Interviewer: What is the target?

Designer: It is the transcription termination factor NusG from Thermoanaerobacterium, possibly just one domain of it. The binder is a nanobody.

Interviewer: These are the sequences, each numbered sequentially rather than by an antibody scheme.

Target: MEKWYAVQTFTNQEEKVREKLIKLGIINVAIPTTTEIITKNGKEKIKTIKKYPNYVFFKAEMTAQNWHKIKNIQEVMWFTNVDAIPAPLTNEEVLRLQLEENLKRT

Starting binder: EVQLVESGGGLVQAGGSLRLFCAASGFPVDTRLMAWLRQAPGKRREWVALIDIVGRTYYADSVKDRFTISRDNAKNTVSLQMNSLKPEDTAIYFCARGRGPDADLWGQGTQVTVSS

In silico complex, binder last:
Amino acid sequence: MEKWYAVQTFTNQEEKVREKLIKLGIINVAIPTTTEIITKNGKEKIKTIKKYPNYVFFKAEMTAQNWHKIKNIQEVMWFTNVDAIPAPLTNEEVLRLQLEENLKRT
Amino acid sequence: EVQLVESGGGLVQAGGSLRLFCAASGFPVDTRLMAWLRQAPGKRREWVALIDIVGRTYYADSVKDRFTISRDNAKNTVSLQMNSLKPEDTAIYFCARGRGPDADLWGQGTQVTVSS
Repeated sequence: MEKWYAVQTFTNQEEKVREKLIKLGIINVAIPTTTEIITKNGKEKIKTIKKYPNYVFFKAEMTAQNWHKIKNIQEVMWFTNVDAIPAPLTNEEVLRLQLEENLKRT
Repeated sequence: EVQLVESGGGLVQAGGSLRLFCAASGFPVDTRLMAWLRQAPGKRREWVALIDIVGRTYYADSVKDRFTISRDNAKNTVSLQMNSLKPEDTAIYFCARGRGPDADLWGQGTQVTVSS
């Protein structure tokens, strides 16, 4: 049964982490964005920004094997004693972060 | 204007407890990774505790099971409960947005002194 998880990345490495997750066979990966309207030379321009900088979210059936592969991604940040499989996001967290909605937009 | 303001530092005897507060303004604390770091005299600044956007917590081995980081989204604050304090916990404690090397916002720091 697949559940949502979050990993932290170094700044501006979110897309690289997404690519590496996909290479591991994890296809449902979200990097939530929002839009910002900026004015440049008197002309409005839509700019896409990351809603949660330094975070990548993904759906997976998390096993110890998958976790070891994910934590060894160079661009993923982790702290001492992070050998345990992280808990999945709750349904409330998934809804608050709009993760299913973000997948539909991509 | 974004800022972080720490409070709650002070002098406490070994074995005692202290609670630090970090008030954030200009951004919601639950959209960013928030951390407590500390710097003891003559030492490098080290991370202590971290809370991510979904409320998961992480601790340095030296404070695990003694310190608890928490977040109050309604008050837009991050707290550090420090129990079973030791003299080696003496340091200036900083609230940060981000984890040490990648932090982009820091508070002024609050002194914690643990006497024997």

Which site are we discussing?

Designer: It spans the target's strand residues Gln8, Tyr55, Met77 and Trp78, loop residues such as Phe10, Thr11 and Thr80, and helical Glu93 and Leu97. All structures and binding outcomes here are computed, not measured. The starting binder, our running best until something beats it, has no reliable predicted pose.

Interviewer: Could p.Val54Asp, in the binder's CDR2, weaken the predicted interaction?

Designer: Yes, it likely does. A small hydrophobic side chain becomes an acid, but neither version has a dependable pose, so contacts cannot explain the drop.

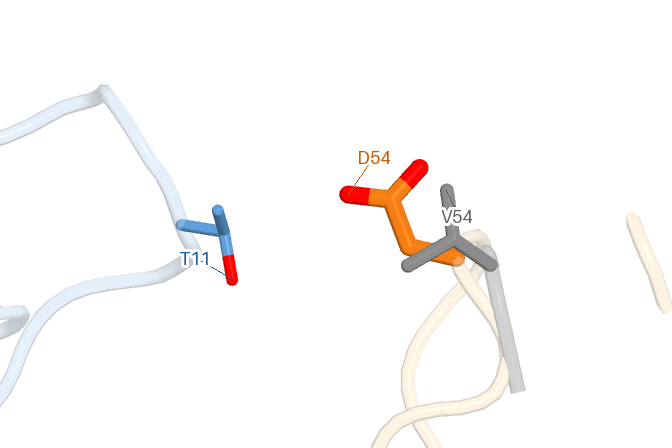
The p.Val54Asp substitution near target Thr11, with the old binder laid onto the new pose, the old side chain gray, the new one orange and target residues blue. Throughout, dashed lines are the polar contacts of just the one model drawn; only those that persist from model to model count as bonds in the text.

Interviewer: Does p.Ile53Met + p.Arg56Tyr + p.Arg99Phe leave predicted affinity intact?

Designer: No, it drops. Arginines in CDR2 and CDR3 become aromatic and position 53 becomes more flexible, but the placement stays uncertain and the cause unclear.

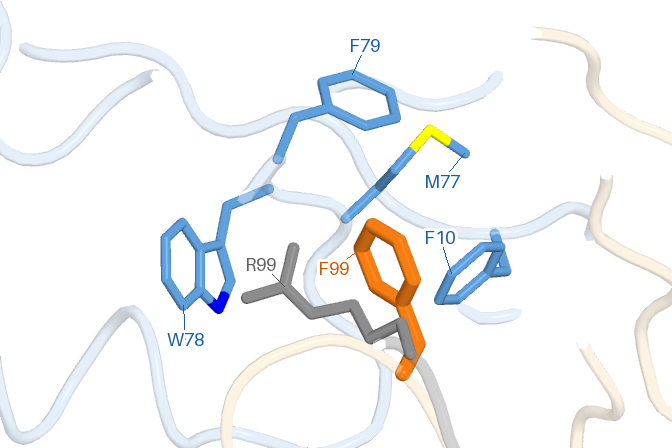
The p.Arg99Phe substitution with target Phe10, Met77, Trp78 and Phe79, the old binder laid onto the new pose.

Interviewer: True or false: p.Val54Lys + p.Arg56Phe + p.Arg99Met would boost predicted affinity.

Designer: False; it goes down. The same arginines turn hydrophobic while position 54 gains a positive charge, again without trustworthy contacts to interpret. The starting binder remains the running best.

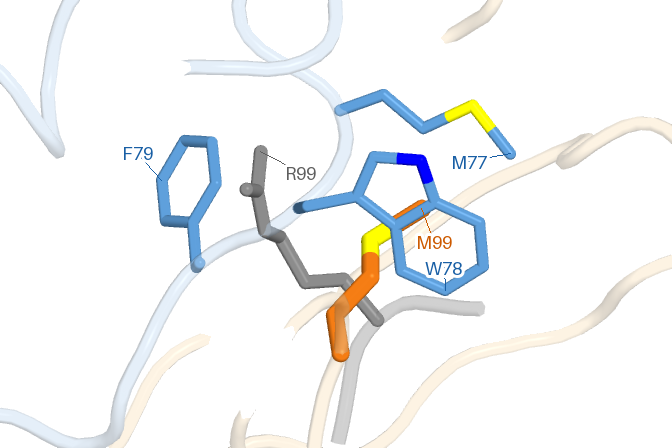
The p.Arg99Met substitution with target Met77, Trp78 and Phe79, the old binder laid onto the new pose.

Interviewer: Could p.Leu50Ile + p.Val54Phe + p.Gly98Asn weaken the interaction in the model?

Designer: Unlikely; it should strengthen it. A defined pose emerges. The binder's Phe54 nestles among the target's Ala6, Phe57, Leu89, Glu93 and Leu97, a mostly hydrophobic patch that plausibly suits a large ring. Ile50 rests against target Phe79, and Asn98, in CDR3, hydrogen-bonds to target Gln8 and Asn54. No single substitution can take the credit, and all three enter the running best.

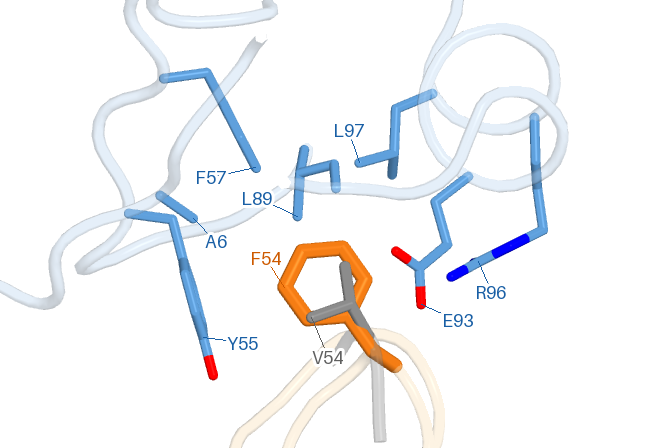
The p.Val54Phe substitution with target Ala6, Tyr55, Phe57, Leu89, Glu93, Arg96 and Leu97.

Interviewer: Does p.Leu33Phe + p.Arg99Ser + p.Asp102Ser preserve the computed affinity?

Designer: No, it falls sharply. In the running best, Leu33 of CDR1 touches target Phe79. Arg99 lies along target Met77, Trp78 and Phe79 and bonds to the Trp78 backbone, while Asp102 meets Phe10 and Met77 and hydrogen-bonds to Thr11. The serines may be too short to replace those contacts, and the pose becomes unreliable.

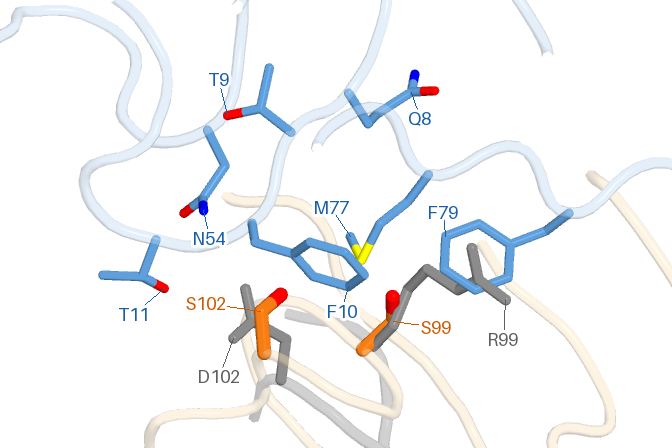
The p.Asp102Ser and p.Arg99Ser substitutions with target Gln8, Phe10, Thr11, Met77 and Phe79.

Interviewer: True or false: p.Ile53Tyr is expected to raise affinity.

Designer: False; predicted affinity goes down. The binder's Ile53 sits against target Tyr52 and Tyr55. With tyrosine there is no settled pose, perhaps because its ring is too bulky for that space.

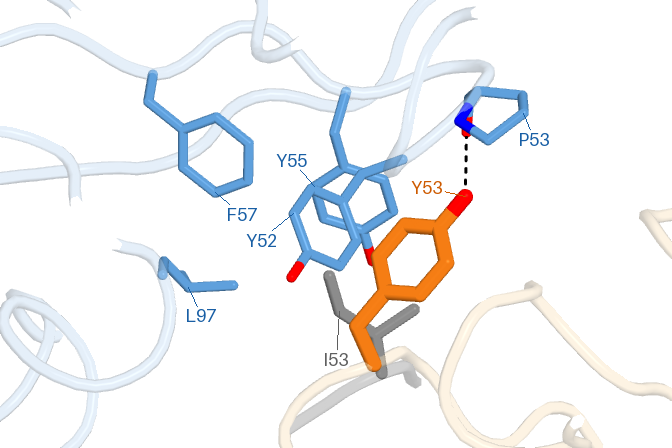
The p.Ile53Tyr substitution with target Tyr52, Pro53, Tyr55, Phe57 and Leu97.

Interviewer: Might p.Leu33Met + p.Asp52Leu weaken modelled binding?

Designer: Yes, it likely does. Leu33 has its contact with target Phe79, whereas Asp52, in CDR2, only grazes target Tyr55. The variant cannot be placed with confidence, and either substitution could be responsible.

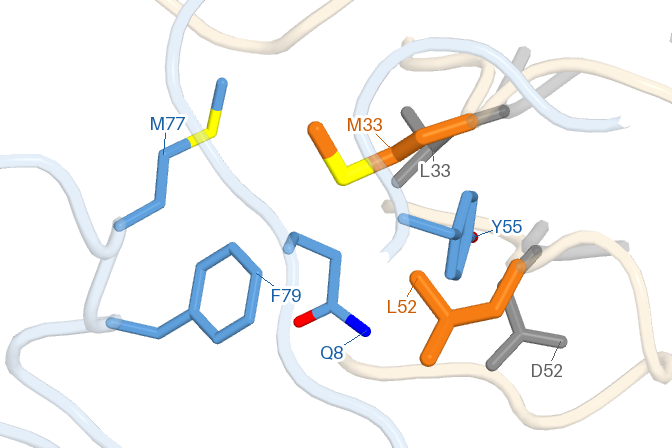
The p.Leu33Met and p.Asp52Leu substitutions with target Gln8, Tyr55, Met77 and Phe79.

Interviewer: Does predicted affinity survive p.Leu33Tyr + p.Ile53Asp + p.Asn98Thr?

Designer: No, it drops steeply, and the pose is lost. Position 33 grows beside target Phe79, a charge replaces the hydrophobic contact with target Tyr52 and Tyr55, and position 98 loses the amide that bonds to Gln8 and Asn54. Each could contribute.

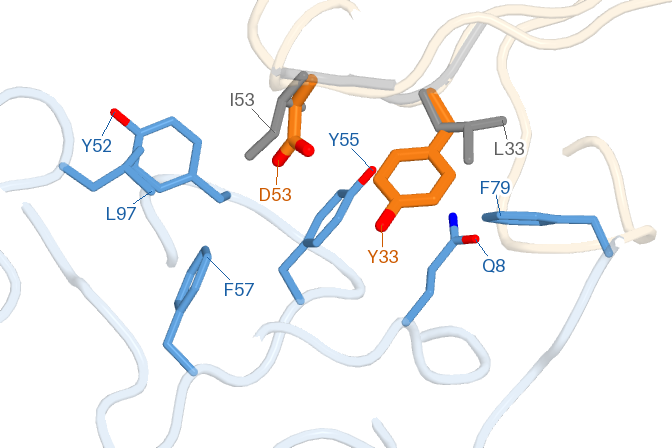
The p.Ile53Asp and p.Leu33Tyr substitutions with target Tyr52, Tyr55 and Phe79, the variant laid onto the earlier design's pose.

Interviewer: True or false: p.Arg32Tyr + p.Ile50Leu + p.Arg99Pro would improve computed affinity.

Designer: False; it declines, with no clear pose. This alters Arg32, which leans on target Pro53 from CDR1, and Ile50 beside target Phe79. Proline also cannot reproduce Arg99's hydrogen bond to the target's Trp78 backbone and may constrain CDR3, though the effects cannot be separated.

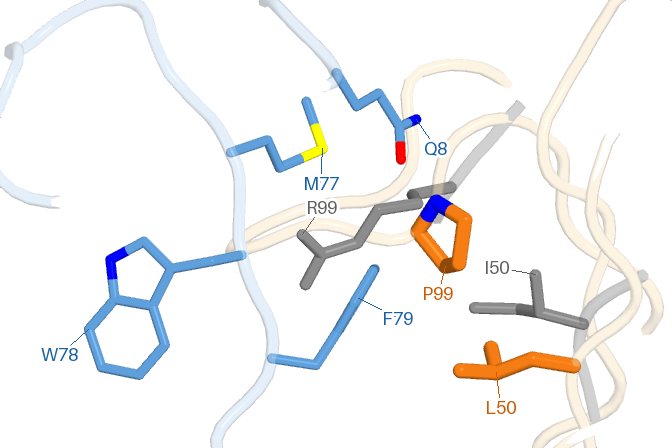
The p.Arg99Pro and p.Ile50Leu substitutions with target Gln8, Met77, Trp78 and Phe79.

Interviewer: Could p.Leu33Pro + p.Asp102Thr loosen the predicted interaction?

Designer: Yes, probably. Proline has less reach than the leucine touching target Phe79, and threonine may not reproduce Asp102's hydrogen bonds to target Thr11. The placement turns uncertain, so both explanations are guesses.

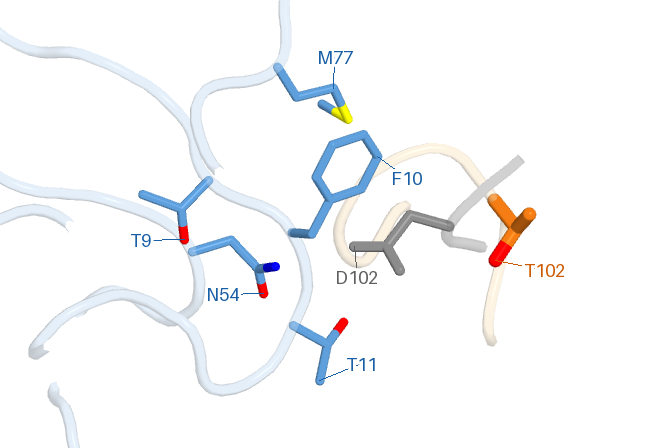
The p.Asp102Thr substitution with target Thr9, Phe10, Thr11, Asn54 and Met77.

Interviewer: Does p.Ile50Arg + p.Arg56Glu leave the expected affinity intact?

Designer: No, a large drop is predicted, with no dependable pose. The binder's Arg56 forms a salt bridge with target Glu93, which a glutamate would presumably repel. The trial also puts a charge where Ile50 meets target Phe79, so the blame may be shared.

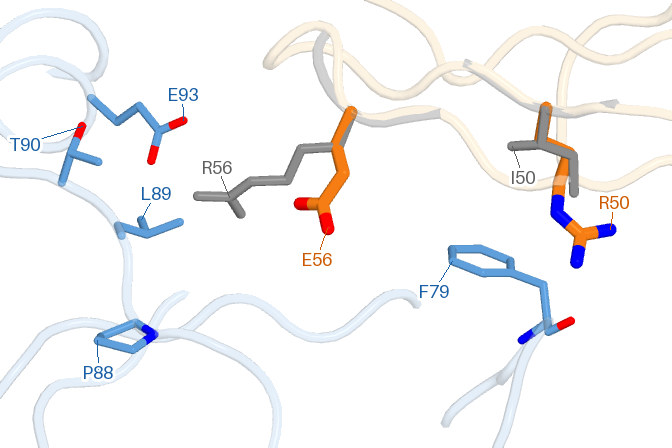
The p.Arg56Glu and p.Ile50Arg substitutions with target Phe79, Pro88 and Glu93, the variant laid onto the earlier design's pose.

Interviewer: True or false: p.Ile53Ala would boost affinity in the model.

Designer: False; modelled affinity goes down and the pose becomes doubtful. Alanine is probably too small to fill the space against target Tyr52 and Tyr55. Since tyrosine also fares worse, the position seems to prefer isoleucine's intermediate size. The running best still carries only p.Leu50Ile + p.Val54Phe + p.Gly98Asn.

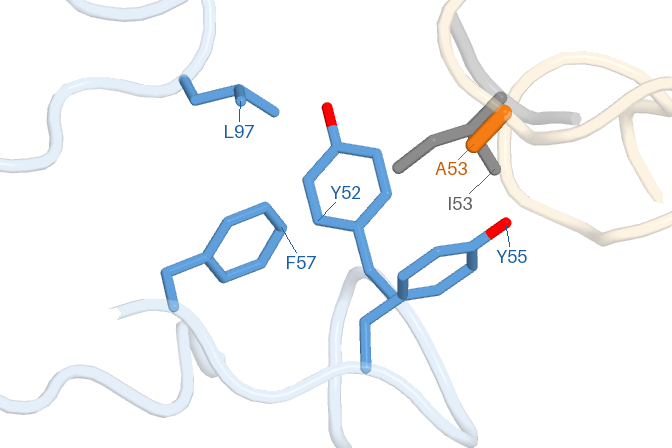
The p.Ile53Ala substitution with target Tyr52, Tyr55, Phe57 and Leu97.

Interviewer: Could p.Asp52Glu + p.Pro101Arg weaken the computed interaction?

Designer: Unlikely; it should strengthen it greatly. Where Asp52 only brushes target Tyr55, the longer Glu52 hydrogen-bonds to Gln8, Tyr55 and Thr80. The binder's Phe54 gains contact with target Tyr55 and Thr80, and Arg56 with Thr80. Meanwhile Leu33 and Tyr58 leave target Phe79, and Asn98 lets go of Gln8.

The extra reach at position 52 is a plausible cause, since position 101 in CDR3 has no steady contact before or after, but the substitutions are not tested apart. Both join the running best.

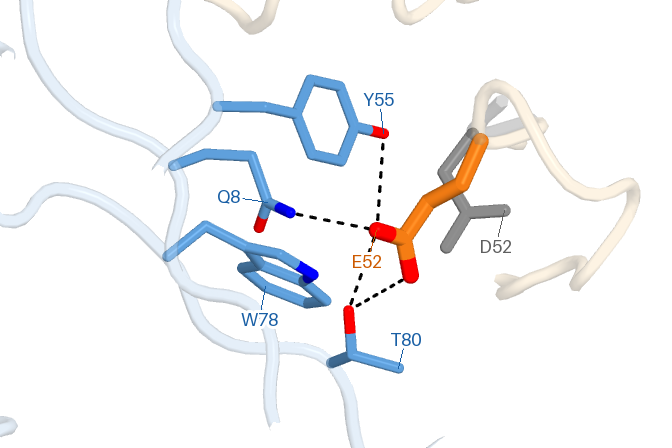
The p.Asp52Glu substitution with target Gln8, Tyr55, Trp78 and Thr80.

Interviewer: Does p.Asp102Asn leave predicted affinity unchanged?

Designer: No, it actually increases. In the current pose, Asp102 simply rests against target Phe10 and Met77. Asparagine keeps those contacts and adds hydrogen bonds to the backbone of Thr9 and Thr11 and the side chain of Thr11. Its amide can donate as well as accept hydrogen bonds, which probably suits this loop. The binder's Arg101 now reaches target Phe10, though Arg99 loses a bond to the Met77 backbone. Asn102 is carried forward.

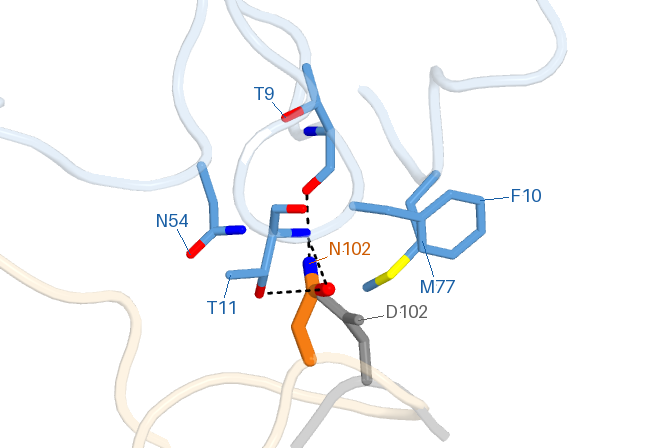
The p.Asp102Asn substitution with target Thr9, Phe10, Thr11, Asn54 and Met77.

Interviewer: True or false: p.Arg56Glu on its own would raise the expected affinity.

Designer: False; predicted affinity plunges. Arg56 lies against target Thr80, hydrogen-bonds to the Pro88 backbone and pairs with Glu93. With glutamate, no reliable pose remains. This trial isolates the substitution and supports the idea that a positive charge belongs opposite Glu93.

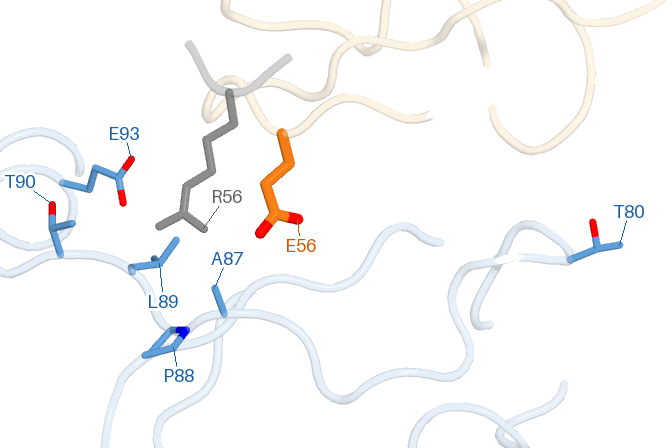
The p.Arg56Glu substitution with target Thr80, Ala87, Pro88, Leu89, Thr90 and Glu93.

Interviewer: Could p.Pro28Ser + p.Tyr59His + p.Arg99Ile weaken the modelled interaction?

Designer: Unlikely; it should strengthen it. Position 28 in CDR1 and position 59 in CDR2 make no lasting target contact in either form. Ile99 covers target Met77 and Trp78 as arginine does, but without a charge beside those hydrophobic groups. The binder's Leu33 also gains target Trp78, and Phe54 gains Leu97. The contacts do not settle which substitution helps, and all three pass into the running best.

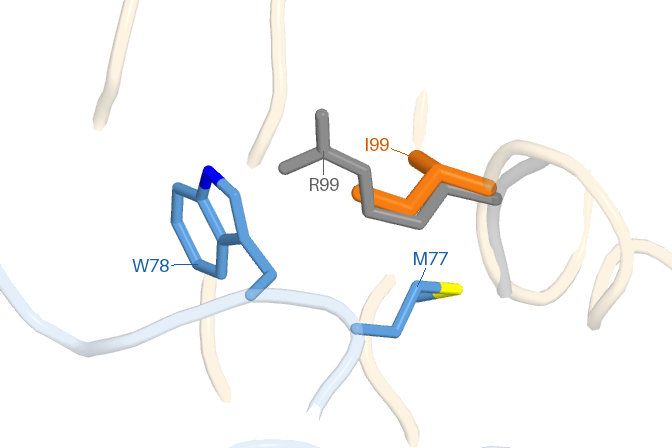
The p.Arg99Ile substitution with target Met77 and Trp78.

Interviewer: Does p.Leu33Thr keep the computed affinity intact?

Designer: No, it drops heavily. Leu33 sits against target Trp78, whereas threonine hydrogen-bonds to Gln8 and Tyr55. The binder's Glu52 then loses its bonds to target Gln8 and Thr80 and its contact with Trp78. New contacts from Ile50, Arg56 and Tyr58 apparently do not compensate. Threonine may be competing for Glu52's partners, so a new hydrogen bond need not be a net gain.

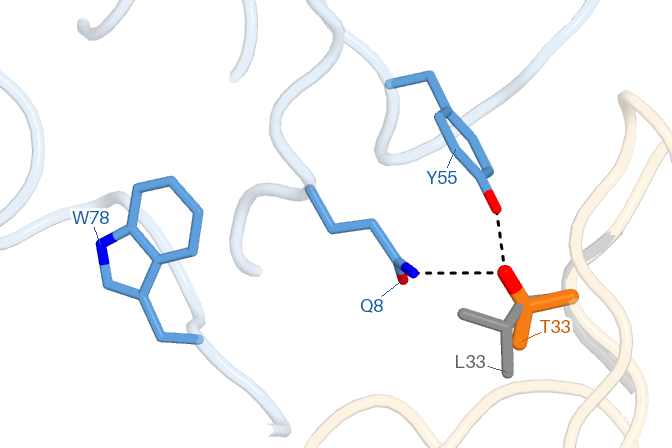
The p.Leu33Thr substitution with target Gln8, Tyr55 and Trp78.

Interviewer: True or false: p.Phe54Tyr + p.Tyr58Trp + p.Asn102Asp would boost predicted affinity.

Designer: False; it goes down sharply. Tyr54 picks up target Ala6 and a backbone-mediated hydrogen bond with Arg96, but loses Thr80 and Leu97. In CDR2, Tyr58 touches target Trp78 and Asn81 and bonds to the Asn81 backbone, while Trp58 shifts to Phe79 and Thr80. Asp102 retains target Phe10 and Thr11 but gives up Thr9 and Met77.

The binder's Leu33 and Glu52 also leave target Trp78, and Glu52 loses its bond to Thr80. The larger rings may displace the interface, but the trial also reverses the favorable p.Asp102Asn, so they cannot be blamed alone.

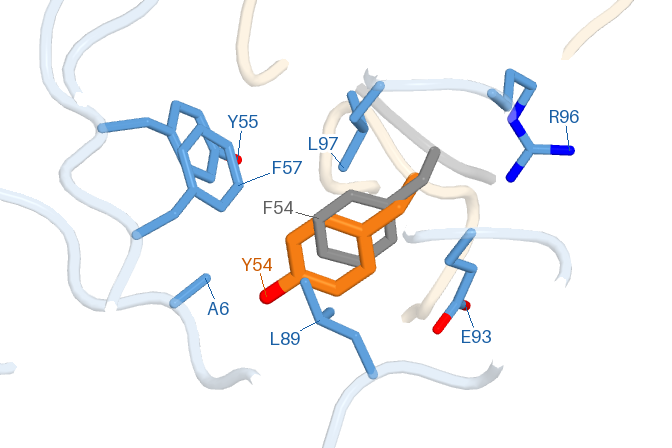
The p.Phe54Tyr substitution with target Ala6, Tyr55, Phe57, Leu89, Glu93, Arg96 and Leu97.

Interviewer: Which design comes out best overall?

Designer: The one carrying p.Pro28Ser + p.Leu50Ile + p.Asp52Glu + p.Val54Phe + p.Tyr59His + p.Gly98Asn + p.Arg99Ile + p.Pro101Arg + p.Asp102Asn. It is predicted to bind far better than the start, through a confidently modelled interface.

Final binder: EVQLVESGGGLVQAGGSLRLFCAASGFSVDTRLMAWLRQAPGKRREWVAIIEIFGRTYHADSVKDRFTISRDNAKNTVSLQMNSLKPEDTAIYFCARNIGRNADLWGQGTQVTVSS

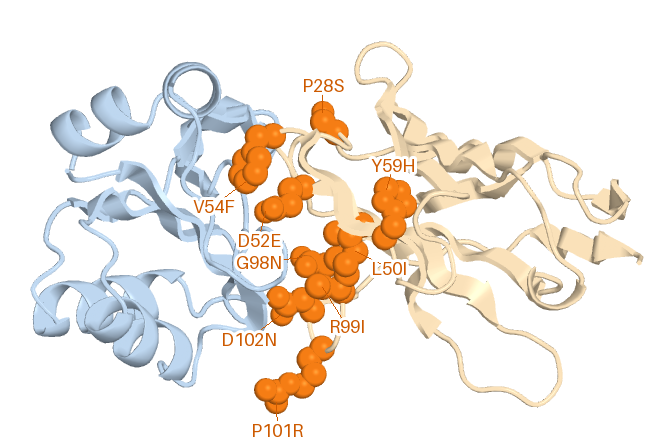
The whole final complex, with the target pale blue, the binder pale orange and side chains that differ from the start as orange spheres.

Interviewer: What does this target want from a binder?

Designer: In CDR2, the predictions favor a glutamate at 52 that reaches target Gln8, Tyr55 and Thr80, a medium hydrophobic side chain at 53 against Tyr52 and Tyr55, and phenylalanine at 54 by Leu89 and Leu97. They also favor arginine at 56 opposite Glu93 and tyrosine at 58 beside Trp78 and Asn81.

From the other loops, they favor Leu33 and Ile99 around target Trp78, Asn98 bonding to target Asn54, and an amide at 102 for the target's Thr9 to Thr11 loop. The binder's Arg32 and Arg101 add contact with target Pro53 and Phe10, respectively.

The clearest things to avoid, from single substitutions, are an acid at 56, threonine at 33, and a much smaller or bulkier residue at 53. The predictions also disfavor enlarging the rings at 54 and 58 while restoring the acid at 102.